# Design review: a minibinder against a bacterial flavin reductase-like protein

The target was a bacterial FMN-binding, flavin reductase-like protein.

Target sequence: MSLDSRSFRKALGSFASGVTVITAIDPETDSPVGVTVSAFSSLSLDPPLVLFCLGRTGSCVSAIEAAGRFAVNILADDQRDISARFAGPVDARWRDLAWESLSDGSPALPGALTVLECVLTRTIEGGDHLIFIGEVQTILSRDGARPLIYQGGGYLDFPLP

Starting minibinder sequence: GLSVEERLENAAEAVREYLKMTDLKDFFNPFLEPAGEYLVEHNELFAEFVEELREIVPGISDGDLFDELLDAAENEEAFEELLEFIEENQ

In silico complex, binder last:
């Protein structure tokens, strides 16, 4: 018995999460790519591994696989605009946006709470999505606000203390 | 002017074009609110239709409204159900 896709997504939305933007340089075009992802998880401490999931036909899949590396930009609570940008139209994501190169060339987004510089170690098929597993090489933590939180199709505000 | 069905079809087409420009179809927890806000800002016919729907369902969030239009854009039965709802509540 198959589940209705819309009902499944709504159920998954009840699990509040942080928000990431996955970034890389497409080696064919030498241009940045990036996409907002909430399907992110820690995976291993030794070696230090993380994972994220993208649909097989996602705009960044081929570029990330070809690059063999990426950055995970964990967003701060004042970066809803960045989250919306990288979830939106692909051709507008980098227009007039400042970004910094990590040591491996992967883009780091200014203001992110945490940036993880990763080497892609495996890609695993999982139905209509791929699991990208990366080994964390460098951690950049920034003076930051609280994390951006997402639930049920929208962002949550932190209450005042 | 345009019929209700024609206006709904215009809104559904705006959603389909948005899907072609983005990764939204592949997200587990889709960014519905930002999608709705983008379309209202960038598509005049969509924005006008959203105002019509808000008159029928006051207080509906942009995310919920976009979710209904997304369903209608991808599902003929959902389109007809939404059309019938609008026609019955004008």
């Amino acid at each position: 018995m198959s589940l209705d896709s819309r009902s499944f997504r709504k159920a998954l939305g009840s699990f509040a999460s942080g928000v990431t933007v996955i970034t890389a340089i497409d080696p064919e075009t030498d241009s940045p790519v990036g996409v907002t992802v909430s399907a992110f998880s820690s995976l291993s401490l030794d070696p230090p591994l993380v994972l994220f999931c993208l649909g097989r036909t996602g705009s960044c899949v081929s570029a990330i696989e070809a690059a063999g590396r990426f950055a995970v930009n964990i967003l701060a609570d004042d970066q809803r605009d960045i989250s919306a940008r990288f979830a939106g139209p692909v051709d507008a994501r980098w227009r007039d946006l400042a970004w910094e190169s990590l040591s491996d060339g992967s883009p780091a987004l200014p203001g992110a709470l945490t940036v993880l510089e990763c080497v892609l170690t495996r890609t695993i098929e999982g139905g209509d999505h791929l699991i990208f597993i990366g080994e964390v090489q460098t951690i950049l933590s920034r003076d930051g606000a609280r994390p951006l939180i997402y639930q049920g199709g929208g962002y949550l505000d932190f209450p005042l203390p | 002017g345009l019929s209700v069905e024609e206006r709904l079809e215009n809104a559904a087409e705006a959603v389909r074009e948005y899907l072609k420009m983005t990764d939204l179809k592949d997200f587990f927890n889709p960014f519905l609110e930002p999608a709705g806000e983008y379309l209202v800002e960038h598509n005049e016919l969509f924005a006008e239709f959203v105002e019509e729907l808000r008159e029928i369902v006051p207080g509906i969030s942009d995310g919920d409204l976009f979710d209904e239009l997304l369903d209608a854009a991808e599902n003929e039965e959902a389109f007809e159900e939404l059309l019938e709802f609008i026609e019955e509540n004008q």

All structures and binding changes described here were predicted computationally, not measured.

## 1. Candidate E33P

E33P, in helix 2 of the binder, underperformed the starting design in silico. The backbone of the binder's Glu33 had formed a hydrogen bond with the backbone of target Gly153, and with proline there the binder could not be placed reliably on the target. Proline has no amide hydrogen to donate and restricts the shape of the chain, so it may have disrupted that pairing. The starting sequence remained the working design.

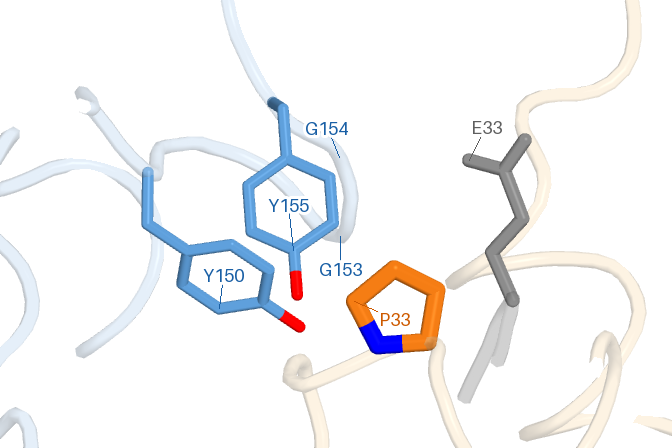
The E33P site, with the old side chain in gray, the new one in orange, and target Tyr150, Gly153, Gly154 and Tyr155 in blue. Each close-up shows one of several predicted models, with close polar atoms joined by dashes; the text counts only contacts that most of the models share.

## 2. Candidate D23Q

D23Q replaced an acid in the binder loop between helices 1 and 2 with a longer, neutral amide, and the predicted effect was negative. Asp23 had rested against target Val35, hydrogen-bonded to the side chain and backbone of Ser59, and formed a salt bridge with Arg93. The glutamine variant gave no dependable model of the complex. The site probably needed aspartate's charge, its short reach or both, and the edit was dropped.

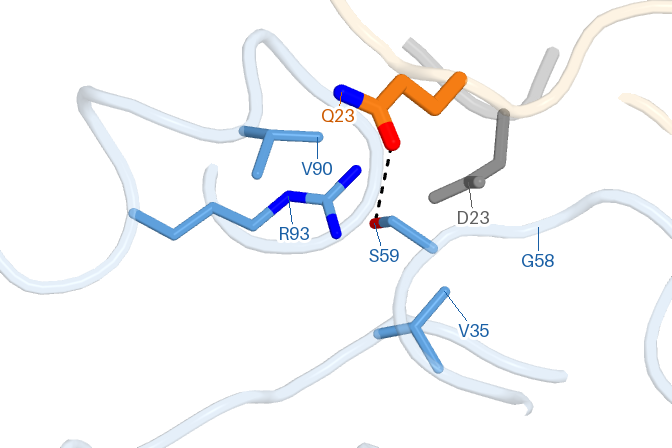
D23Q shown with target Val35, Gly58, Ser59, Val90 and Arg93.

## 3. Candidate F31L

F31L, at the far end of the same loop, left predicted binding essentially unchanged. The binder's Phe31 had lain against target Thr36, Ala87 and Tyr150, and leucine reached the same residues. In this version of the loop, a sizeable aliphatic side chain could apparently stand in for the ring. The edit brought no advantage, so the working design kept Phe31.

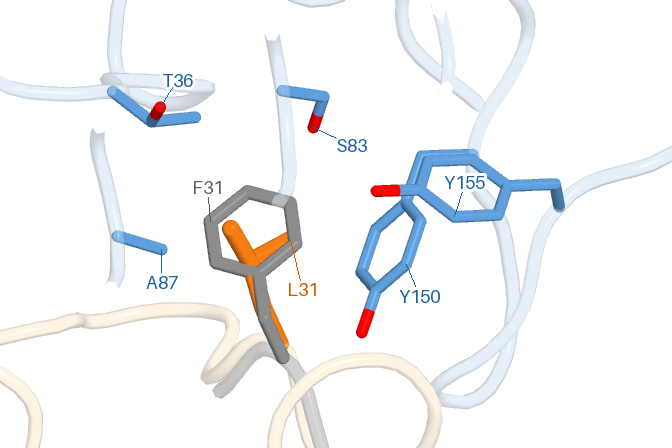
F31L among target Thr36, Ser83, Ala87, Tyr150 and Tyr155.

## 4. Candidate F27H

With F27H, which put a smaller and more polar ring in the middle of the loop, the binder was predicted to bind more tightly. Phe27 had touched target Val35 and Ala87 while its backbone hydrogen-bonded to target Arg9. Histidine kept the backbone bond and gave up the nonpolar contacts, so the contacts alone did not explain the gain. One possibility is that the bulky phenyl ring had hindered the seating of the loop. F27H entered the working design.

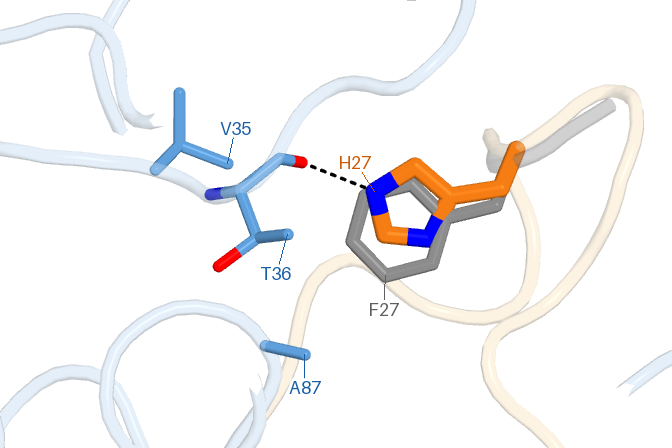
F27H beside target Val35, Thr36 and Ala87.

## 5. Candidate E33Y

E33Y placed an aromatic side chain in helix 2 and produced a large predicted loss. In the working design, Glu33 paired with the backbone of target Gly153, lay against Gly154 and hydrogen-bonded to the backbone of Tyr155. The tyrosine variant had no trustworthy bound arrangement. Unlike proline, tyrosine retains its amide hydrogen, which suggested that the glutamate side chain also mattered, perhaps because it was slim and flexible enough to fit this glycine-rich target loop. Glu33 stayed.

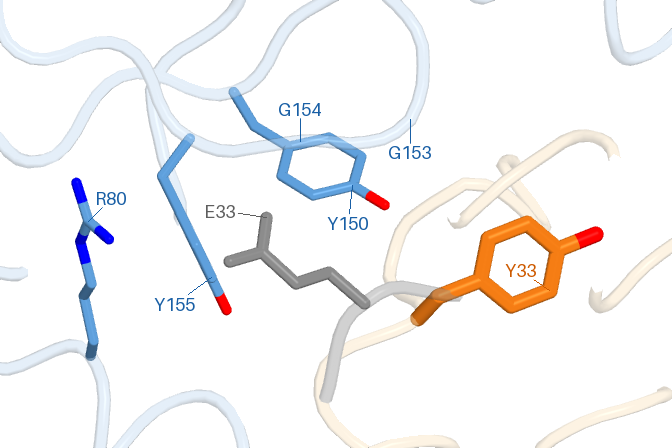
E33Y with target Arg80, Tyr150 and the stretch from Gly153 to Tyr155.

## 6. Candidate F28P

The loop edit F28P performed about as well as the working design in silico. The binder's Phe28 had contacted target Leu12, Ala39 and His129, whereas proline sat against Phe8 and Leu12. Nearby, binder Asn29 gained contact with target Leu12, and binder Phe31 reached target Val37 and Ser38.

In exchange, the backbone bond from binder His27 to target Arg9 disappeared, as did the salt bridges from binder Asp67 and Asp71 to target Lys10 and Arg6, respectively. The added packing and the lost polar contacts may have cancelled out. The working design was left as it was.

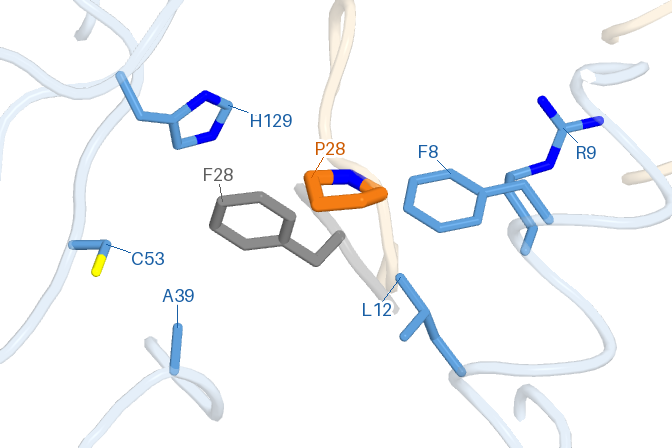
F28P near target Phe8, Arg9, Leu12, Ala39 and His129.

## 7. Candidate H27S/F28P

H27S/F28P changed neighbouring loop residues together, and the modelled interface improved. Ser27 lacked histidine's backbone bond to target Arg9 and only grazed Arg9 and His129. Pro28 again settled against target Phe8 and Leu12, with the same added packing from binder Asn29 and Phe31. Binder Asp26 lost its contacts with target Gly55 and His129, and binder Asp67 lost its salt bridge to target Lys10.

Since F28P alone had been neutral, serine made the difference, at least with proline beside it. A small residue at position 27 plausibly let the stiffened loop settle more comfortably. Both edits were carried forward.

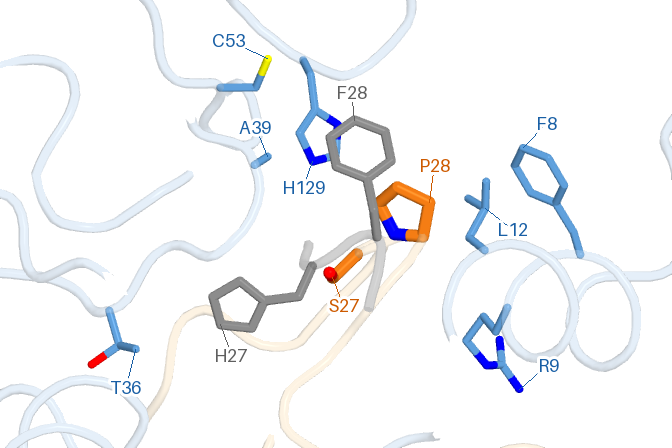
H27S/F28P with surrounding target residues, including Phe8, Arg9, Leu12 and His129.

## 8. Candidate N29L/E68Y

N29L/E68Y combined a loop edit with one in helix 4, and the candidate was predicted to bind more weakly than the working design. Leu29 touched target Leu12 just as asparagine had. Tyr68 still lay against target Arg6, but made a hydrogen bond where glutamate had made a salt bridge. Leucine may have suited the loop's shape less well, or the tyrosine ring may have fitted awkwardly beside the arginine. The two effects could not be separated, and neither edit was kept.

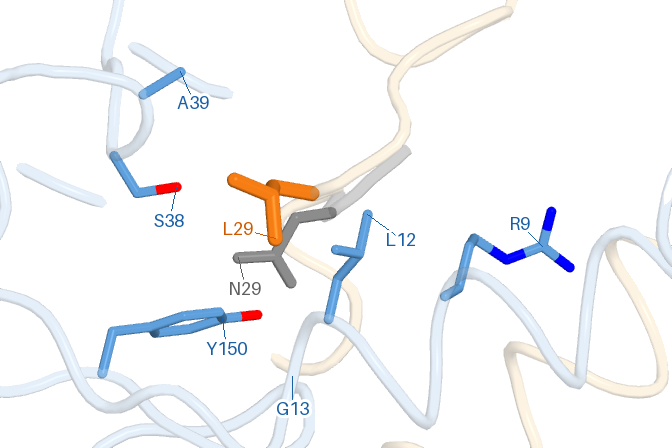
The N29L edit, with target Arg9, Leu12, Gly13, Ser38, Ala39 and Tyr150.

## 9. Candidate F31I

The modelled interface deteriorated sharply with F31I. By this stage the binder's Phe31 occupied a pocket lined by target Val19, Thr36, Val37, Ser38, Ala87 and Tyr150, and the isoleucine variant could not be positioned with any certainty. Isoleucine branches next to the backbone and probably could not fill the space as the flat ring did. Leucine had been tolerated, but it branches farther out and was tested before the loop changed, so either shape or context could account for the difference. Phe31 was retained.

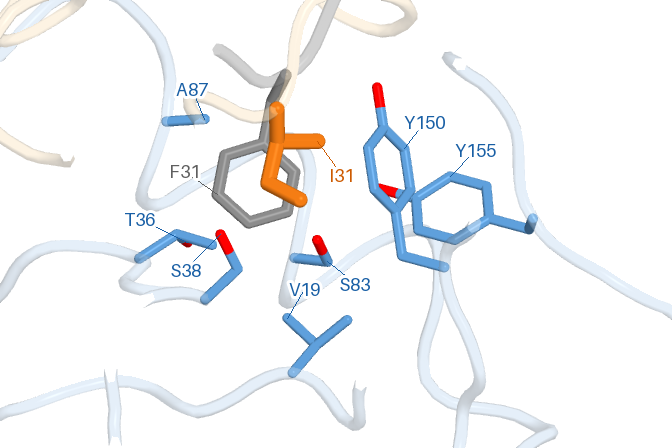
F31I amid target Val19, Thr36, Ser38, Ala87 and Tyr150.

## 10. Candidate E68I

E68I made a position in helix 4 hydrophobic and outperformed the working design in silico. Glu68 had both leaned on target Arg6 and formed a salt bridge with it, while isoleucine kept only the packing. Arginine's aliphatic stem can accept a nonpolar neighbour, and binder Asp67 was also available to pair with its charge, although no new contact accounted for the gain. The result suggested that losing this salt bridge was not in itself the trouble with N29L/E68Y. Ile68 joined the working design.

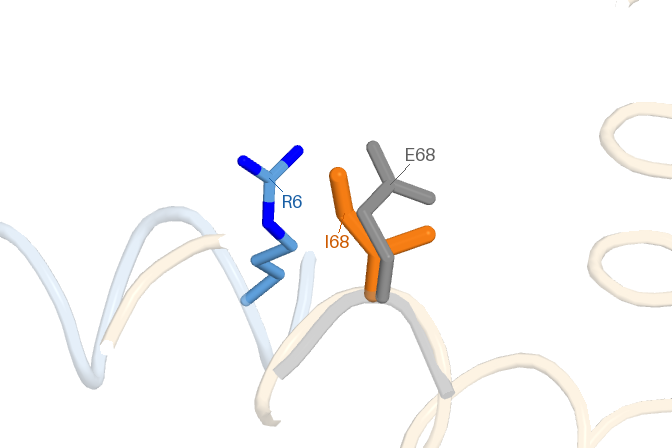
E68I next to target Arg6.

## 11. Candidate D71K

D71K reversed a charge in helix 4, with a strongly negative predicted effect. The binder's Asp71 had rested against target Arg6, close to the like charge of target Asp4. Lysine formed a salt bridge with Asp4 but no longer touched Arg6. Elsewhere, binder Ser27 gained a backbone hydrogen bond to target Arg9, while binder Asp67 lost its salt bridge to that arginine and binder Asn29 lost contact with target Leu12.

A positive charge so near the target's arginines may have unsettled the wider network, costing more than the new ion pair returned. The edit was discarded.

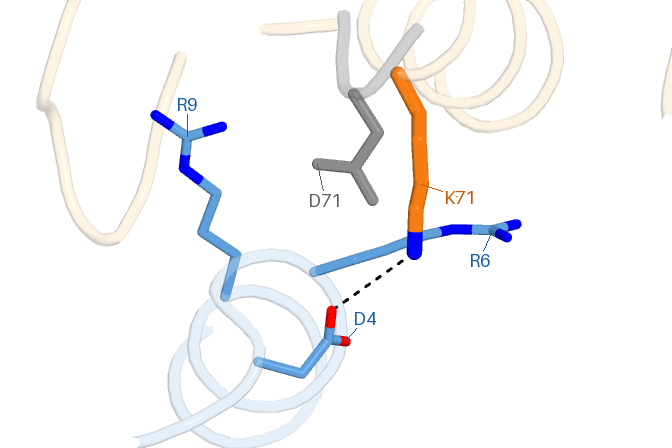
D71K with target Asp4, Arg6 and Arg9.

## 12. Candidate F31Y/E33D

F31Y/E33D added a hydroxyl to one binder side chain and shortened another, and it underperformed by a wide margin in silico. No reliable complex emerged, so the new contacts could not be read. The hydroxyl may have been too large or too polar for the target pocket around Val19 and Thr36. Equally, aspartate may have fallen short of the target Tyr155 backbone that glutamate had reached. Either edit or both could have been responsible, and neither was adopted.

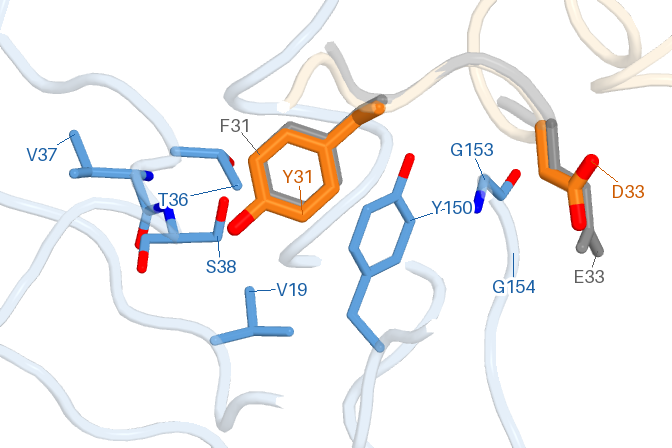
F31Y/E33D with target Val19, Thr36 to Ser38, Tyr150, Gly153 and Gly154.

## 13. Candidate D23L/F31V

With aliphatic residues at two loop positions, D23L/F31V was predicted to bind far more weakly. Its placement on the target was too uncertain to interpret. Leucine could supply neither Asp23's hydrogen bonds to target Ser59 nor its salt bridge to target Arg93, and valine offered much less bulk than Phe31. Both concerns agreed with the earlier D23Q and F31I results, but the share of each edit remained unknown. The working design did not change.

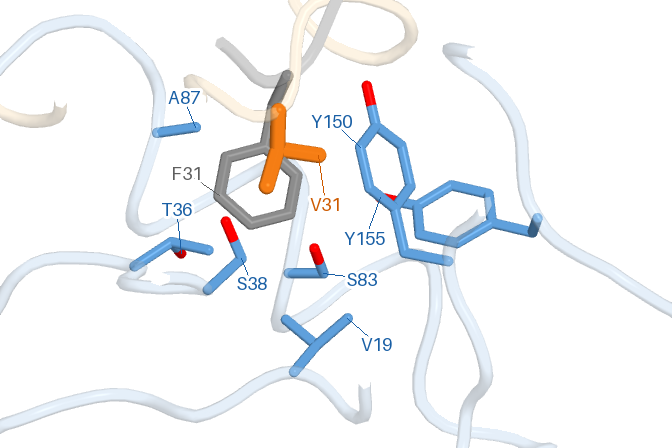
The F31V edit, with target Val19, Thr36, Ser38, Ala87 and Tyr150.

## 14. Candidate D26S

A predicted gain followed from D26S, which removed a negative charge from the binder loop. Asp26 had been sitting close to another acid, target Asp128. Serine only brushed Asp128 and the adjacent His129, and in helix 4 binder Leu70 gained a contact with target Arg9. Relief of charge repulsion was the likeliest explanation, since serine itself contributed little contact. The edit was carried into the working design.

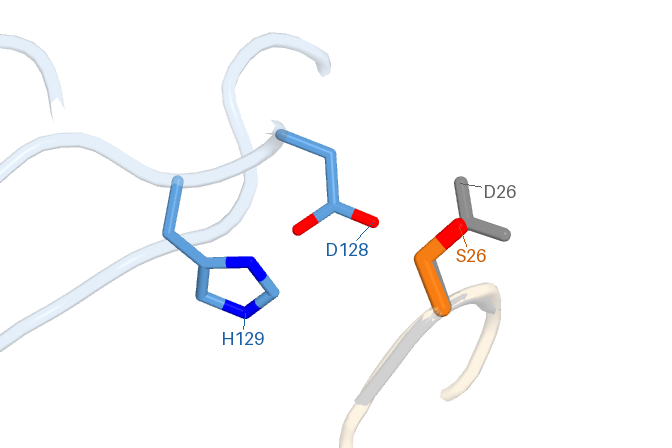
D26S beside target Asp128 and His129.

## 15. Candidate F31T

F31T put a small, polar side chain at the end of the loop and caused a large predicted loss. Phe31 had still filled the target pocket running from Val19 and Thr36 to Ala87 and Tyr150, and no credible bound structure was obtained with threonine. Like isoleucine and valine, threonine branches close to the backbone, and it probably left much of the pocket empty. The edit was rejected.

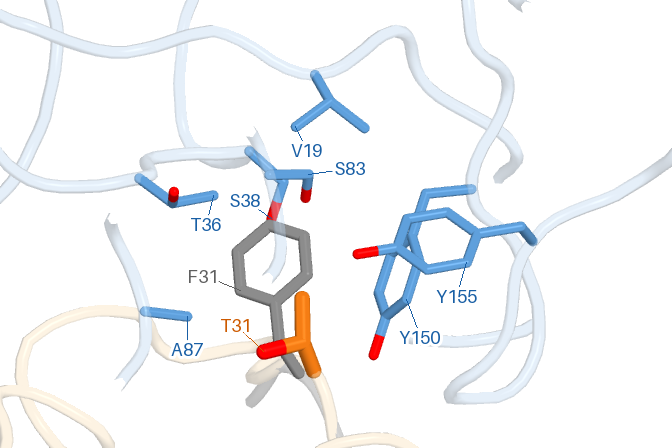
F31T among target Val19, Thr36, Ser38, Ala87 and Tyr150.

## The final design

The best design overall carried D26S/F27S/F28P/E68I relative to the start, with position 27 having passed through histidine. It was predicted to bind far more tightly than the starting design, and its interface was modelled with confidence.

Final sequence: GLSVEERLENAAEAVREYLKMTDLKSSPNPFLEPAGEYLVEHNELFAEFVEELREIVPGISDGDLFDILLDAAENEEAFEELLEFIEENQ

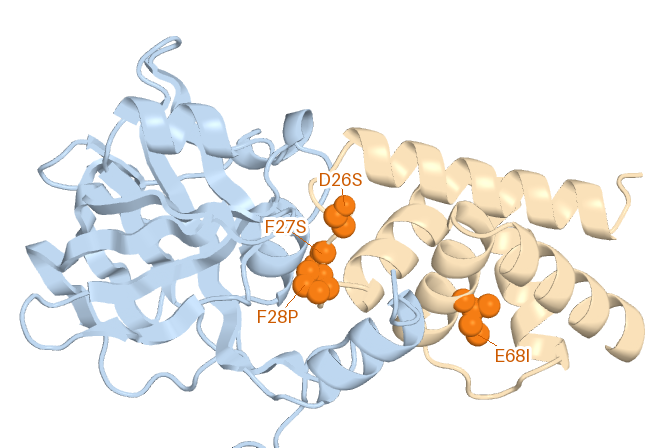
The whole final complex, with the target in pale blue, the binder in pale orange and the side chains changed by D26S/F27S/F28P/E68I as orange spheres.

## What this target wants from a binder

The predictions favored an interface anchored by binder positions 23, 31 and 33. Position 23 did best as a short acid facing target Ser59 and Arg93. Position 31 called for phenylalanine in the pocket by target Val19, Thr36, Ala87 and Tyr150, with leucine an equal in the starting loop, the only setting where it was tried. Position 33 did best as glutamate along target Gly153 to Tyr155. Binder Met21, Thr22 and Tyr38 around target Pro89, together with binder Pro30, Leu32 and Pro34, supplied further contacts but were never varied.

Between the anchors, the predictions favored small, neutral side chains at binder positions 26 and 27, alongside proline at 28. On helix 4, they favored isoleucine at 68 against target Arg6, on an otherwise largely acidic face where binder Asp64, Asp67 and Asp71 met target Arg6, Arg9 and Lys10.

The modelled results argued against an acid beside target Asp128, lysine at binder position 71, loss of the acid at 23, proline or tyrosine at 33, and side chains that branch next to the backbone at 31.